User: Which surface of the target does this nanobody cover? The target is the addiction module toxin RelE from Parvularculaceae.

Target sequence: MIRHHTVVETEEFAADARHLKISEEEVTRIITEVSLNPDGGDVIANSGGLRKVRIAGRGGGKSGGYRILVLYLNQTCPTYLFAILSKGERANFSKAELAELRMLAAETKRYWKERKR

Starting nanobody: EVQLVESGGGLVQPGGSLRLSCAASGVTSSDNVMGWFRQAPGKGREFVATHALTEYSDRTNYADSVKGRFTISRDNAGNSVYLQMNSLRAEDTAVYYCLFFRLAYTPTSSAGLYWGQGTQVTVSS

Advisor: It covers the target's C-terminal helical stretch from Glu100 to Arg115, the nearby strand residues Tyr80 and Phe82, and an N-terminal segment including Val8, Glu11 and Glu12. CDR1, CDR2 and several framework residues lie along the helix, while CDR3 reaches across all three regions. Numbering is sequential along each chain, with no antibody scheme. All the structures here are computed models, and every binding outcome is a prediction drawn from them.

User: What does Asp31Tyr do in the binder's CDR1?

Advisor: It is predicted to weaken binding sharply. Asp31 rests against the target's Tyr111 and hydrogen-bonds to it, whereas the mutant has no reliable docked structure. A bulky, neutral ring may be a poor substitute for that small carboxylate. The starting sequence remains the working design.

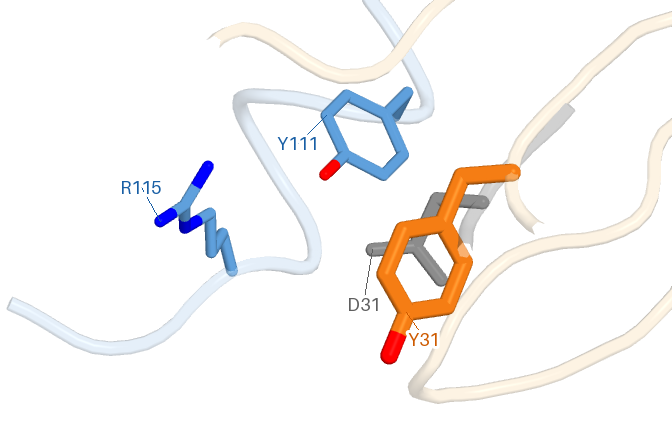
Asp31Tyr beside the target's Tyr111 and Arg115, with the old side chain gray, the new one orange and target residues blue. These views use one predicted model apiece and draw its polar contacts as dashes; only those that persist from model to model count as bonds in the text.

User: And Ser57Trp in CDR2?

Advisor: Predicted binding weakens, so Ser57 stays. Its hydroxyl donates a hydrogen bond to the target's Glu114. Tryptophan may be too large to take over that role, though the mutant's placement is too uncertain to tell.

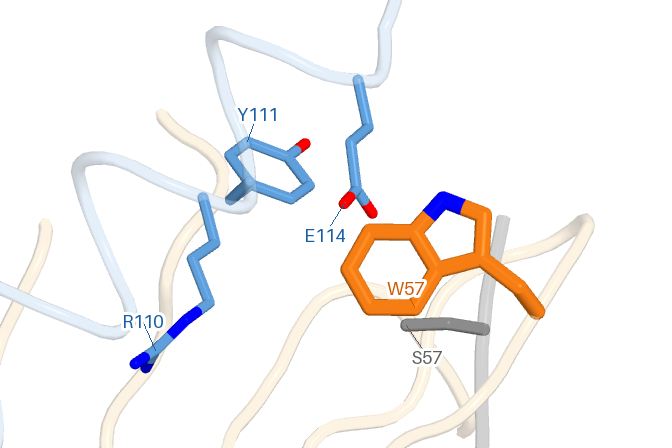
Ser57Trp with the target's Arg110, Tyr111 and Glu114.

User: What about Leu113Ala in CDR3?

Advisor: This is predicted to strengthen binding, and the mutant becomes the working design. Leucine lies against the target's Glu12 and Leu104. Alanine gives up Leu104 but keeps Glu12 and adds a backbone hydrogen bond to it, perhaps because a smaller side chain lets the loop settle closer. That apparently outweighs losses elsewhere, including the hydrogen bond from binder Asn61 to target Glu107.

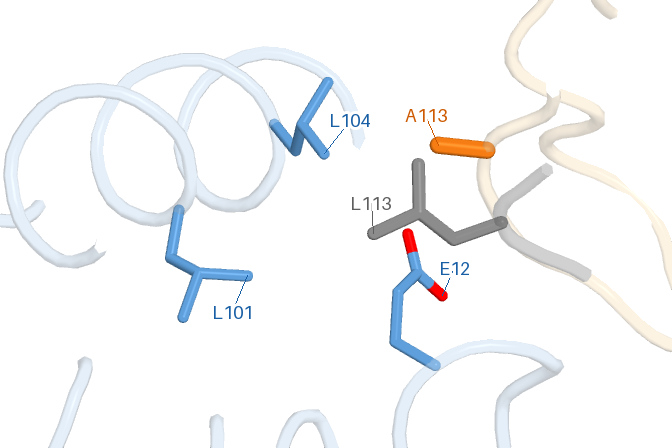
Leu113Ala with the target's Glu12, Leu101 and Leu104.

User: How does Leu103Phe fare, also in CDR3?

Advisor: Predicted binding is about the same, and leucine is retained. It sits against the target's Glu107 and Tyr111. Phenylalanine keeps both, reaches target Thr108 and makes a backbone hydrogen bond to Tyr80, but binder Ser110 loses its hydrogen bond to target Glu11. The changes may cancel.

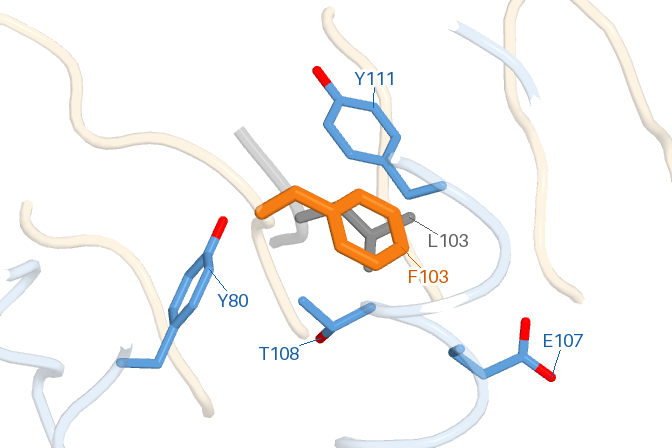
Leu103Phe among the target's Tyr80, Glu107, Thr108 and Tyr111.

User: And Leu103Ile?

Advisor: It leaves predicted binding essentially unchanged and is not adopted. Isoleucine holds on to the target's Tyr111 and gains the backbone bond to Tyr80, but lets go of Glu107. The site seems to accept several hydrophobic shapes of moderate size.

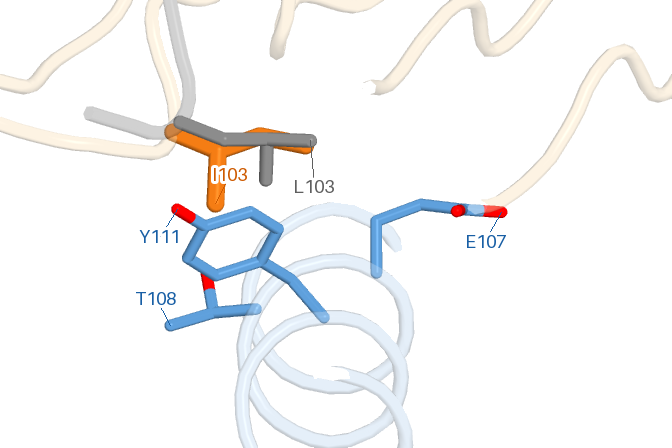
Leu103Ile with the target's Glu107, Thr108 and Tyr111.

User: What happens with Ala52Val/Phe101Tyr?

Advisor: Together they are predicted to strengthen binding, and both join the working design. In CDR2, valine presses against the target's Glu107, which alanine only grazes. In CDR3, tyrosine keeps phenylalanine's contact with target Leu104, loses Phe82 and uses its hydroxyl to hydrogen-bond to target Thr108. Fuller packing and a new polar partner are both plausible reasons, but neither edit is tested alone.

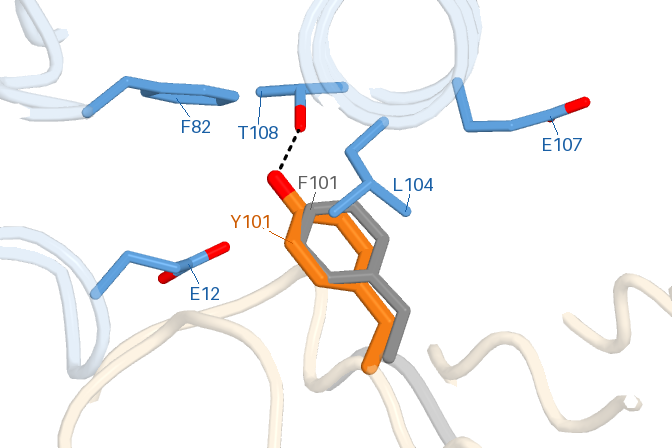
Phe101Tyr with the target's Glu12, Phe82, Leu104, Glu107 and Thr108.

User: What about Tyr101Gln/Tyr105Asp in CDR3?

Advisor: The pair is predicted to weaken binding greatly and is dropped. Tyr101 meets the target's Leu104 and Thr108, while Tyr105 covers Val8 and Pro78. The mutant has no dependable model of the complex. Stripping aromatic rings from these largely nonpolar patches is a likely cause, though the cost cannot be divided between the edits.

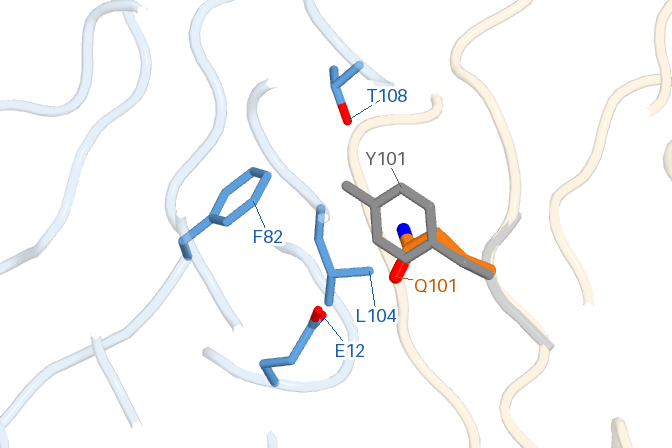
Tyr101Gln laid onto the earlier design's pose, with the target's Glu12, Phe82, Leu104 and Thr108.

User: How about Asp31Leu?

Advisor: A large loss of binding is predicted, so aspartate stays. In the working design it hydrogen-bonds to the target's Tyr111 and also forms a salt bridge with Arg115. Leucine still touches Tyr111 but can make neither polar interaction. Taken with the tyrosine mutant, this suggests that the carboxylate is what matters.

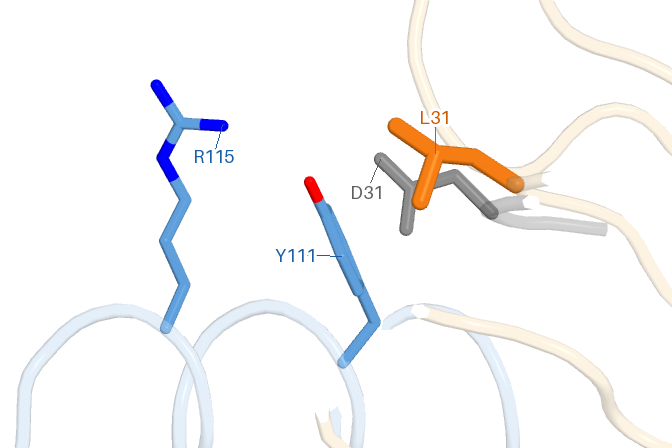
Asp31Leu beside the target's Tyr111 and Arg115.

User: And Thr108Ser in the binder's CDR3?

Advisor: No appreciable change in binding is predicted. Neither side chain has a lasting contact with the target, so removing a methyl group probably matters little. Threonine is kept.

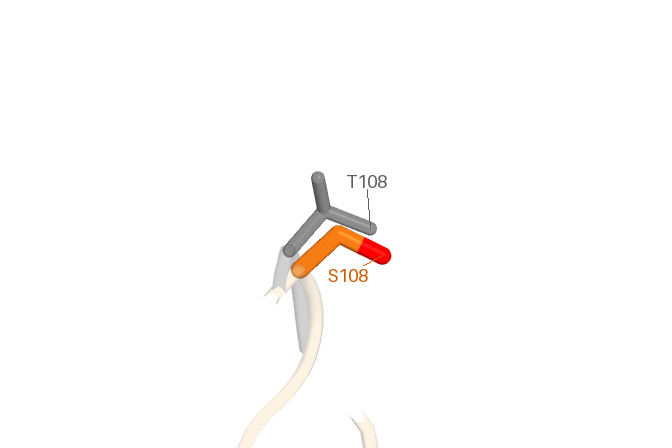
Binder Thr108Ser, with no target residue close enough to be drawn.

User: What does Tyr56Lys do in CDR2?

Advisor: Predicted binding holds level, and tyrosine stays. Both residues lie against the target's Glu114, and lysine adds a hydrogen bond to its backbone. That bond may simply compensate for the lost ring.

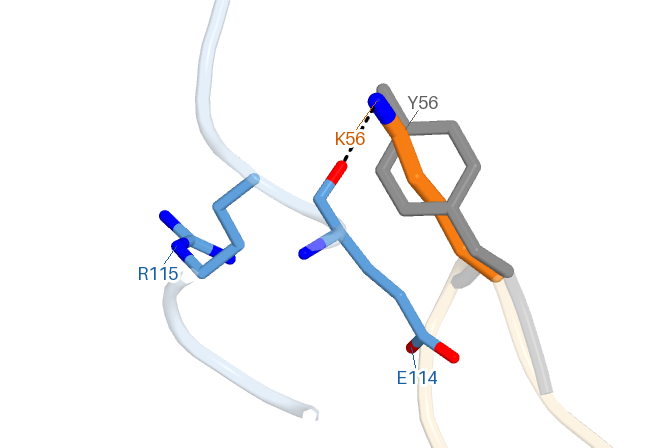
Tyr56Lys with the target's Glu114 and Arg115.

User: And Ala113Val?

Advisor: It is predicted to weaken binding substantially, so alanine remains. Valine touches the target's Glu12 and Leu104, as leucine does, and likewise lacks the backbone hydrogen bond to Glu12. Binder Thr54 and Ser110 also lose their hydrogen bonds to target Glu114 and Glu11. Extra bulk here seems to hold the loop out of position.

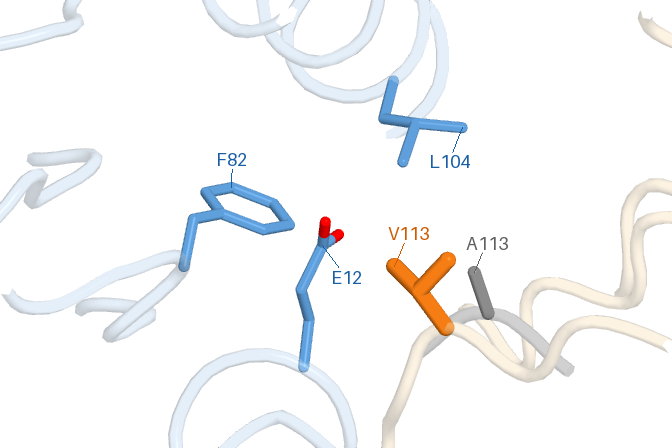
Ala113Val with the target's Glu12, Phe82 and Leu104.

User: What comes of Val33Arg/Leu99Asp?

Advisor: Predicted binding weakens markedly, and neither edit is kept. Val33 in CDR1 sits against the target's Glu107, and Leu99 in CDR3 brushes Leu104. The mutant cannot be placed with confidence. Burying charges in place of hydrophobic side chains could be costly, even with a glutamate near the arginine, but either edit might be responsible.

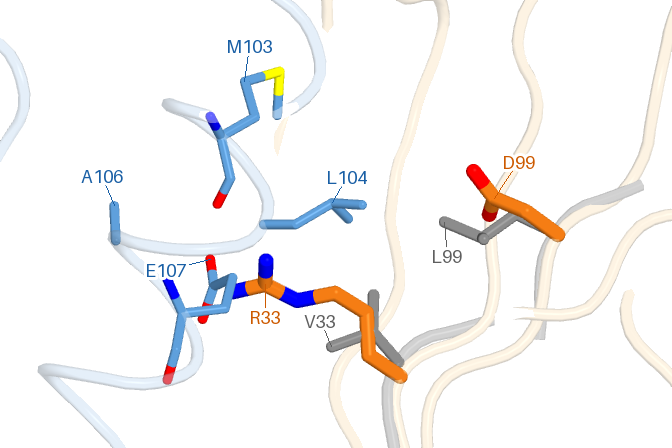
Val33Arg/Leu99Asp laid onto the earlier design's pose, with the target's Met103, Leu104, Ala106 and Glu107.

User: What about Leu103Trp?

Advisor: This mutant is predicted to weaken binding and is set aside. Tryptophan keeps leucine's contacts and adds hydrogen bonds to the target's Thr108 and the backbone of Glu107. However, binder Val52 loses target Glu107, Thr54 loses Glu114, and Ser110 no longer lies against Glu11. The large ring may gain locally while disturbing the wider fit.

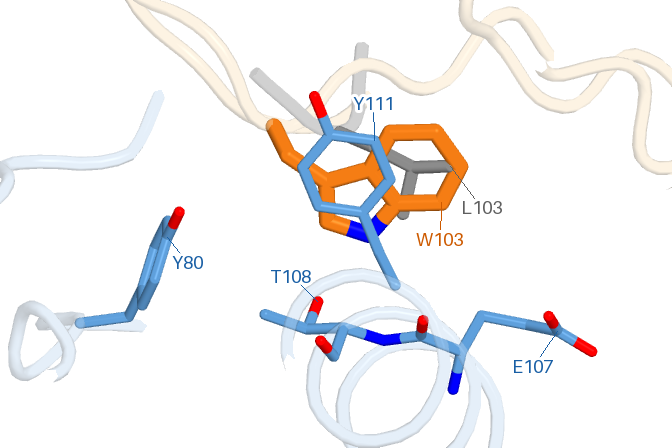
Leu103Trp among the target's Tyr80, Glu107, Thr108 and Tyr111.

User: And Leu103Glu?

Advisor: Binding is predicted to weaken severely, so leucine stays. No trustworthy docked structure emerges. Glutamate would put a negative charge where leucine meets the target's Glu107 and Tyr111, probably causing repulsion as well as losing hydrophobic contact.

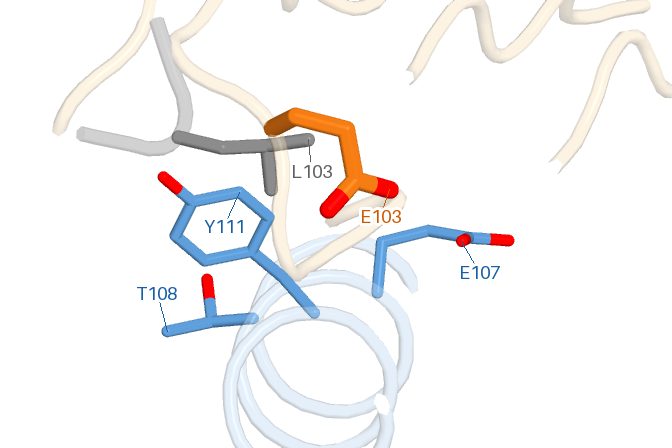
Leu103Glu laid onto the earlier design's pose, with the target's Glu107, Thr108 and Tyr111.

User: How does Tyr105Arg/Tyr114Pro fare in CDR3?

Advisor: The prediction is much weaker binding, and both tyrosines remain. Tyr105 covers the target's Val8 and Pro78, whereas arginine only skims Val8 and Tyr80. Tyr114 rests on target Glu11 and hydrogen-bonds to it, whereas proline makes no consistent contact. This mutant alone cannot show which loss matters more.

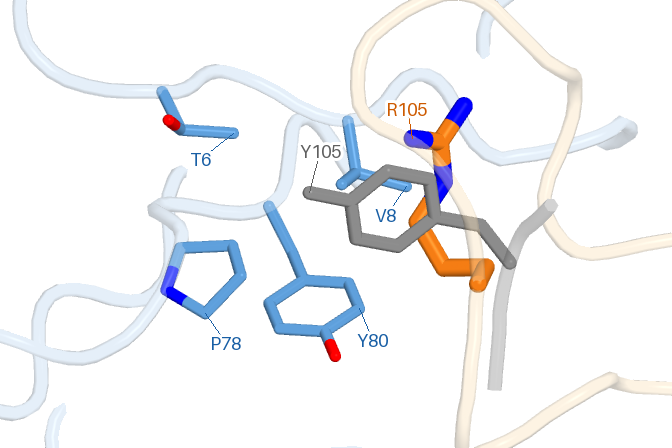
Tyr105Arg with the target's Thr6, Val8, Pro78 and Tyr80.

User: And Tyr114Pro by itself?

Advisor: It is predicted to weaken binding, though less than the pair, and is not carried forward. Proline touches the target's Glu11 here but cannot donate a hydrogen bond, and framework Arg45 loses its salt bridge to target Glu100. The milder drop suggests that Tyr105Arg adds a cost of its own in the double mutant.

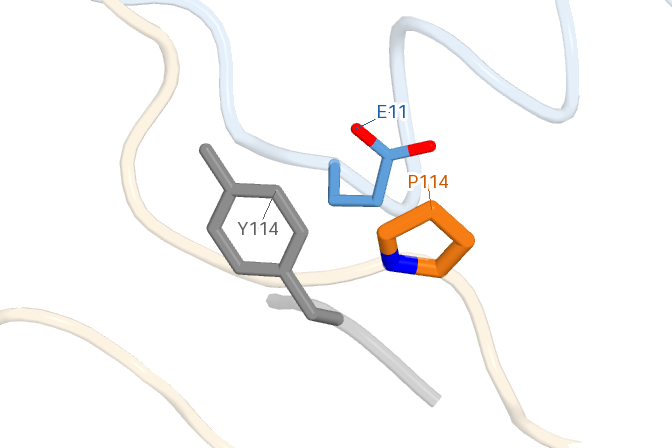
Tyr114Pro beside the target's Glu11, with the old binder laid onto the new pose.

User: What does Ser110Arg do in CDR3?

Advisor: It is predicted to strengthen binding and enters the working design. Serine touches only the target's Glu11, with a hydrogen bond. Arginine forms a salt bridge to Glu11 and stretches along Glu9, Thr10 and Ala14, while binder Tyr101 regains target Phe82. A long, positive side chain appears to suit this acidic patch, despite the target's nearby Arg18 and the loss of binder Tyr114's hydrogen bond to Glu11.

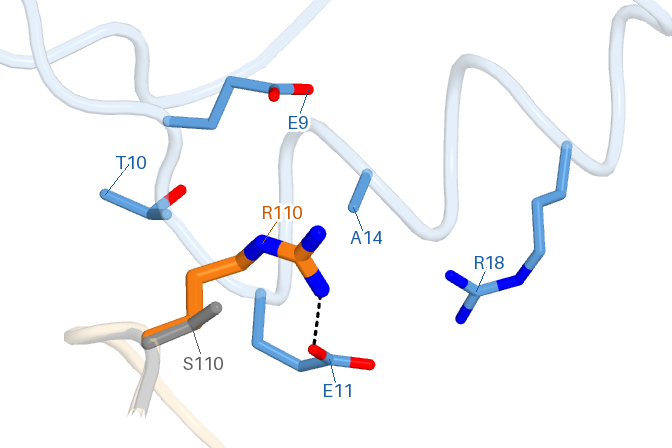
Binder Ser110Arg with the target's Glu9, Thr10, Glu11, Ala14 and Arg18.

User: And Glu55Asp/Thr108Ser in the binder?

Advisor: Predicted binding hardly moves, and neither edit is adopted. In CDR2, either acid at position 55 only just reaches the target's Arg115, and binder position 108 again has no persistent partner. Both are conservative changes outside the main contacts.

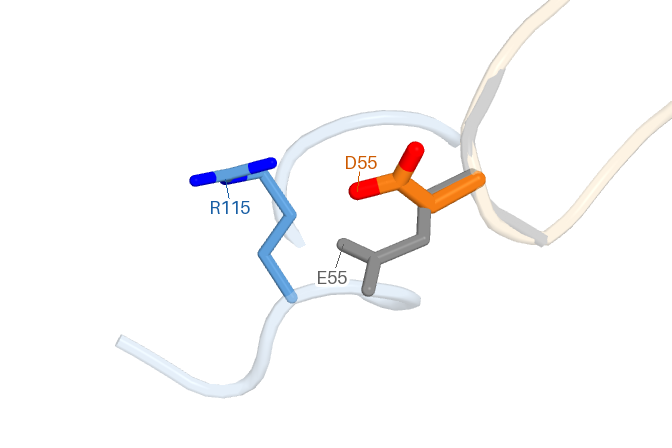
Glu55Asp near the target's Arg115.

User: Which design comes out best overall?

Advisor: The one carrying Ala52Val/Phe101Tyr/Ser110Arg/Leu113Ala. It is predicted to bind far more strongly than the starting nanobody, and its interface is modeled with confidence.

Final sequence: EVQLVESGGGLVQPGGSLRLSCAASGVTSSDNVMGWFRQAPGKGREFVATHVLTEYSDRTNYADSVKGRFTISRDNAGNSVYLQMNSLRAEDTAVYYCLFYRLAYTPTSRAGAYWGQGTQVTVSS

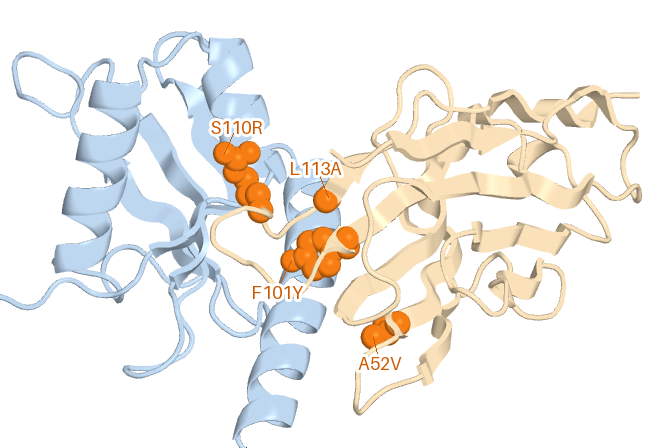
The whole final complex, with the target pale blue, the binder pale orange and side chains that differ from the start as orange spheres.

User: So what does this target want from a binder?

Advisor: Along the C-terminal helix, the predictions favor an aspartate at binder position 31, facing the target's Tyr111 and Arg115, and a small hydrogen-bond donor at 57, facing Glu114. Binder position 103 suits a medium-sized hydrophobic residue against target Tyr111. Aromatic rings appear to suit binder 101, over target Phe82 and Leu104, and binder 105, over Val8 and Pro78. Tyr101 is favored together with Val52, so its own contribution is uncertain.

At the target's acidic N-terminal patch, the predictions favor arginine at binder 110 and tyrosine at 114, both meeting Glu11, and alanine at 113, whose backbone bonds to Glu12. Binder positions 55, 56 and 108 tolerate the changes tried.

The predictions argue against a neutral hydrophobic residue at binder 31, tryptophan at 57 or 103, an acid at 103, more bulk at 113 and proline at 114. Charged replacements at 33, 99 and 105 also look risky, though they appear only in pairs. Added contacts at one position seem to help only when the rest of the interface stays well seated.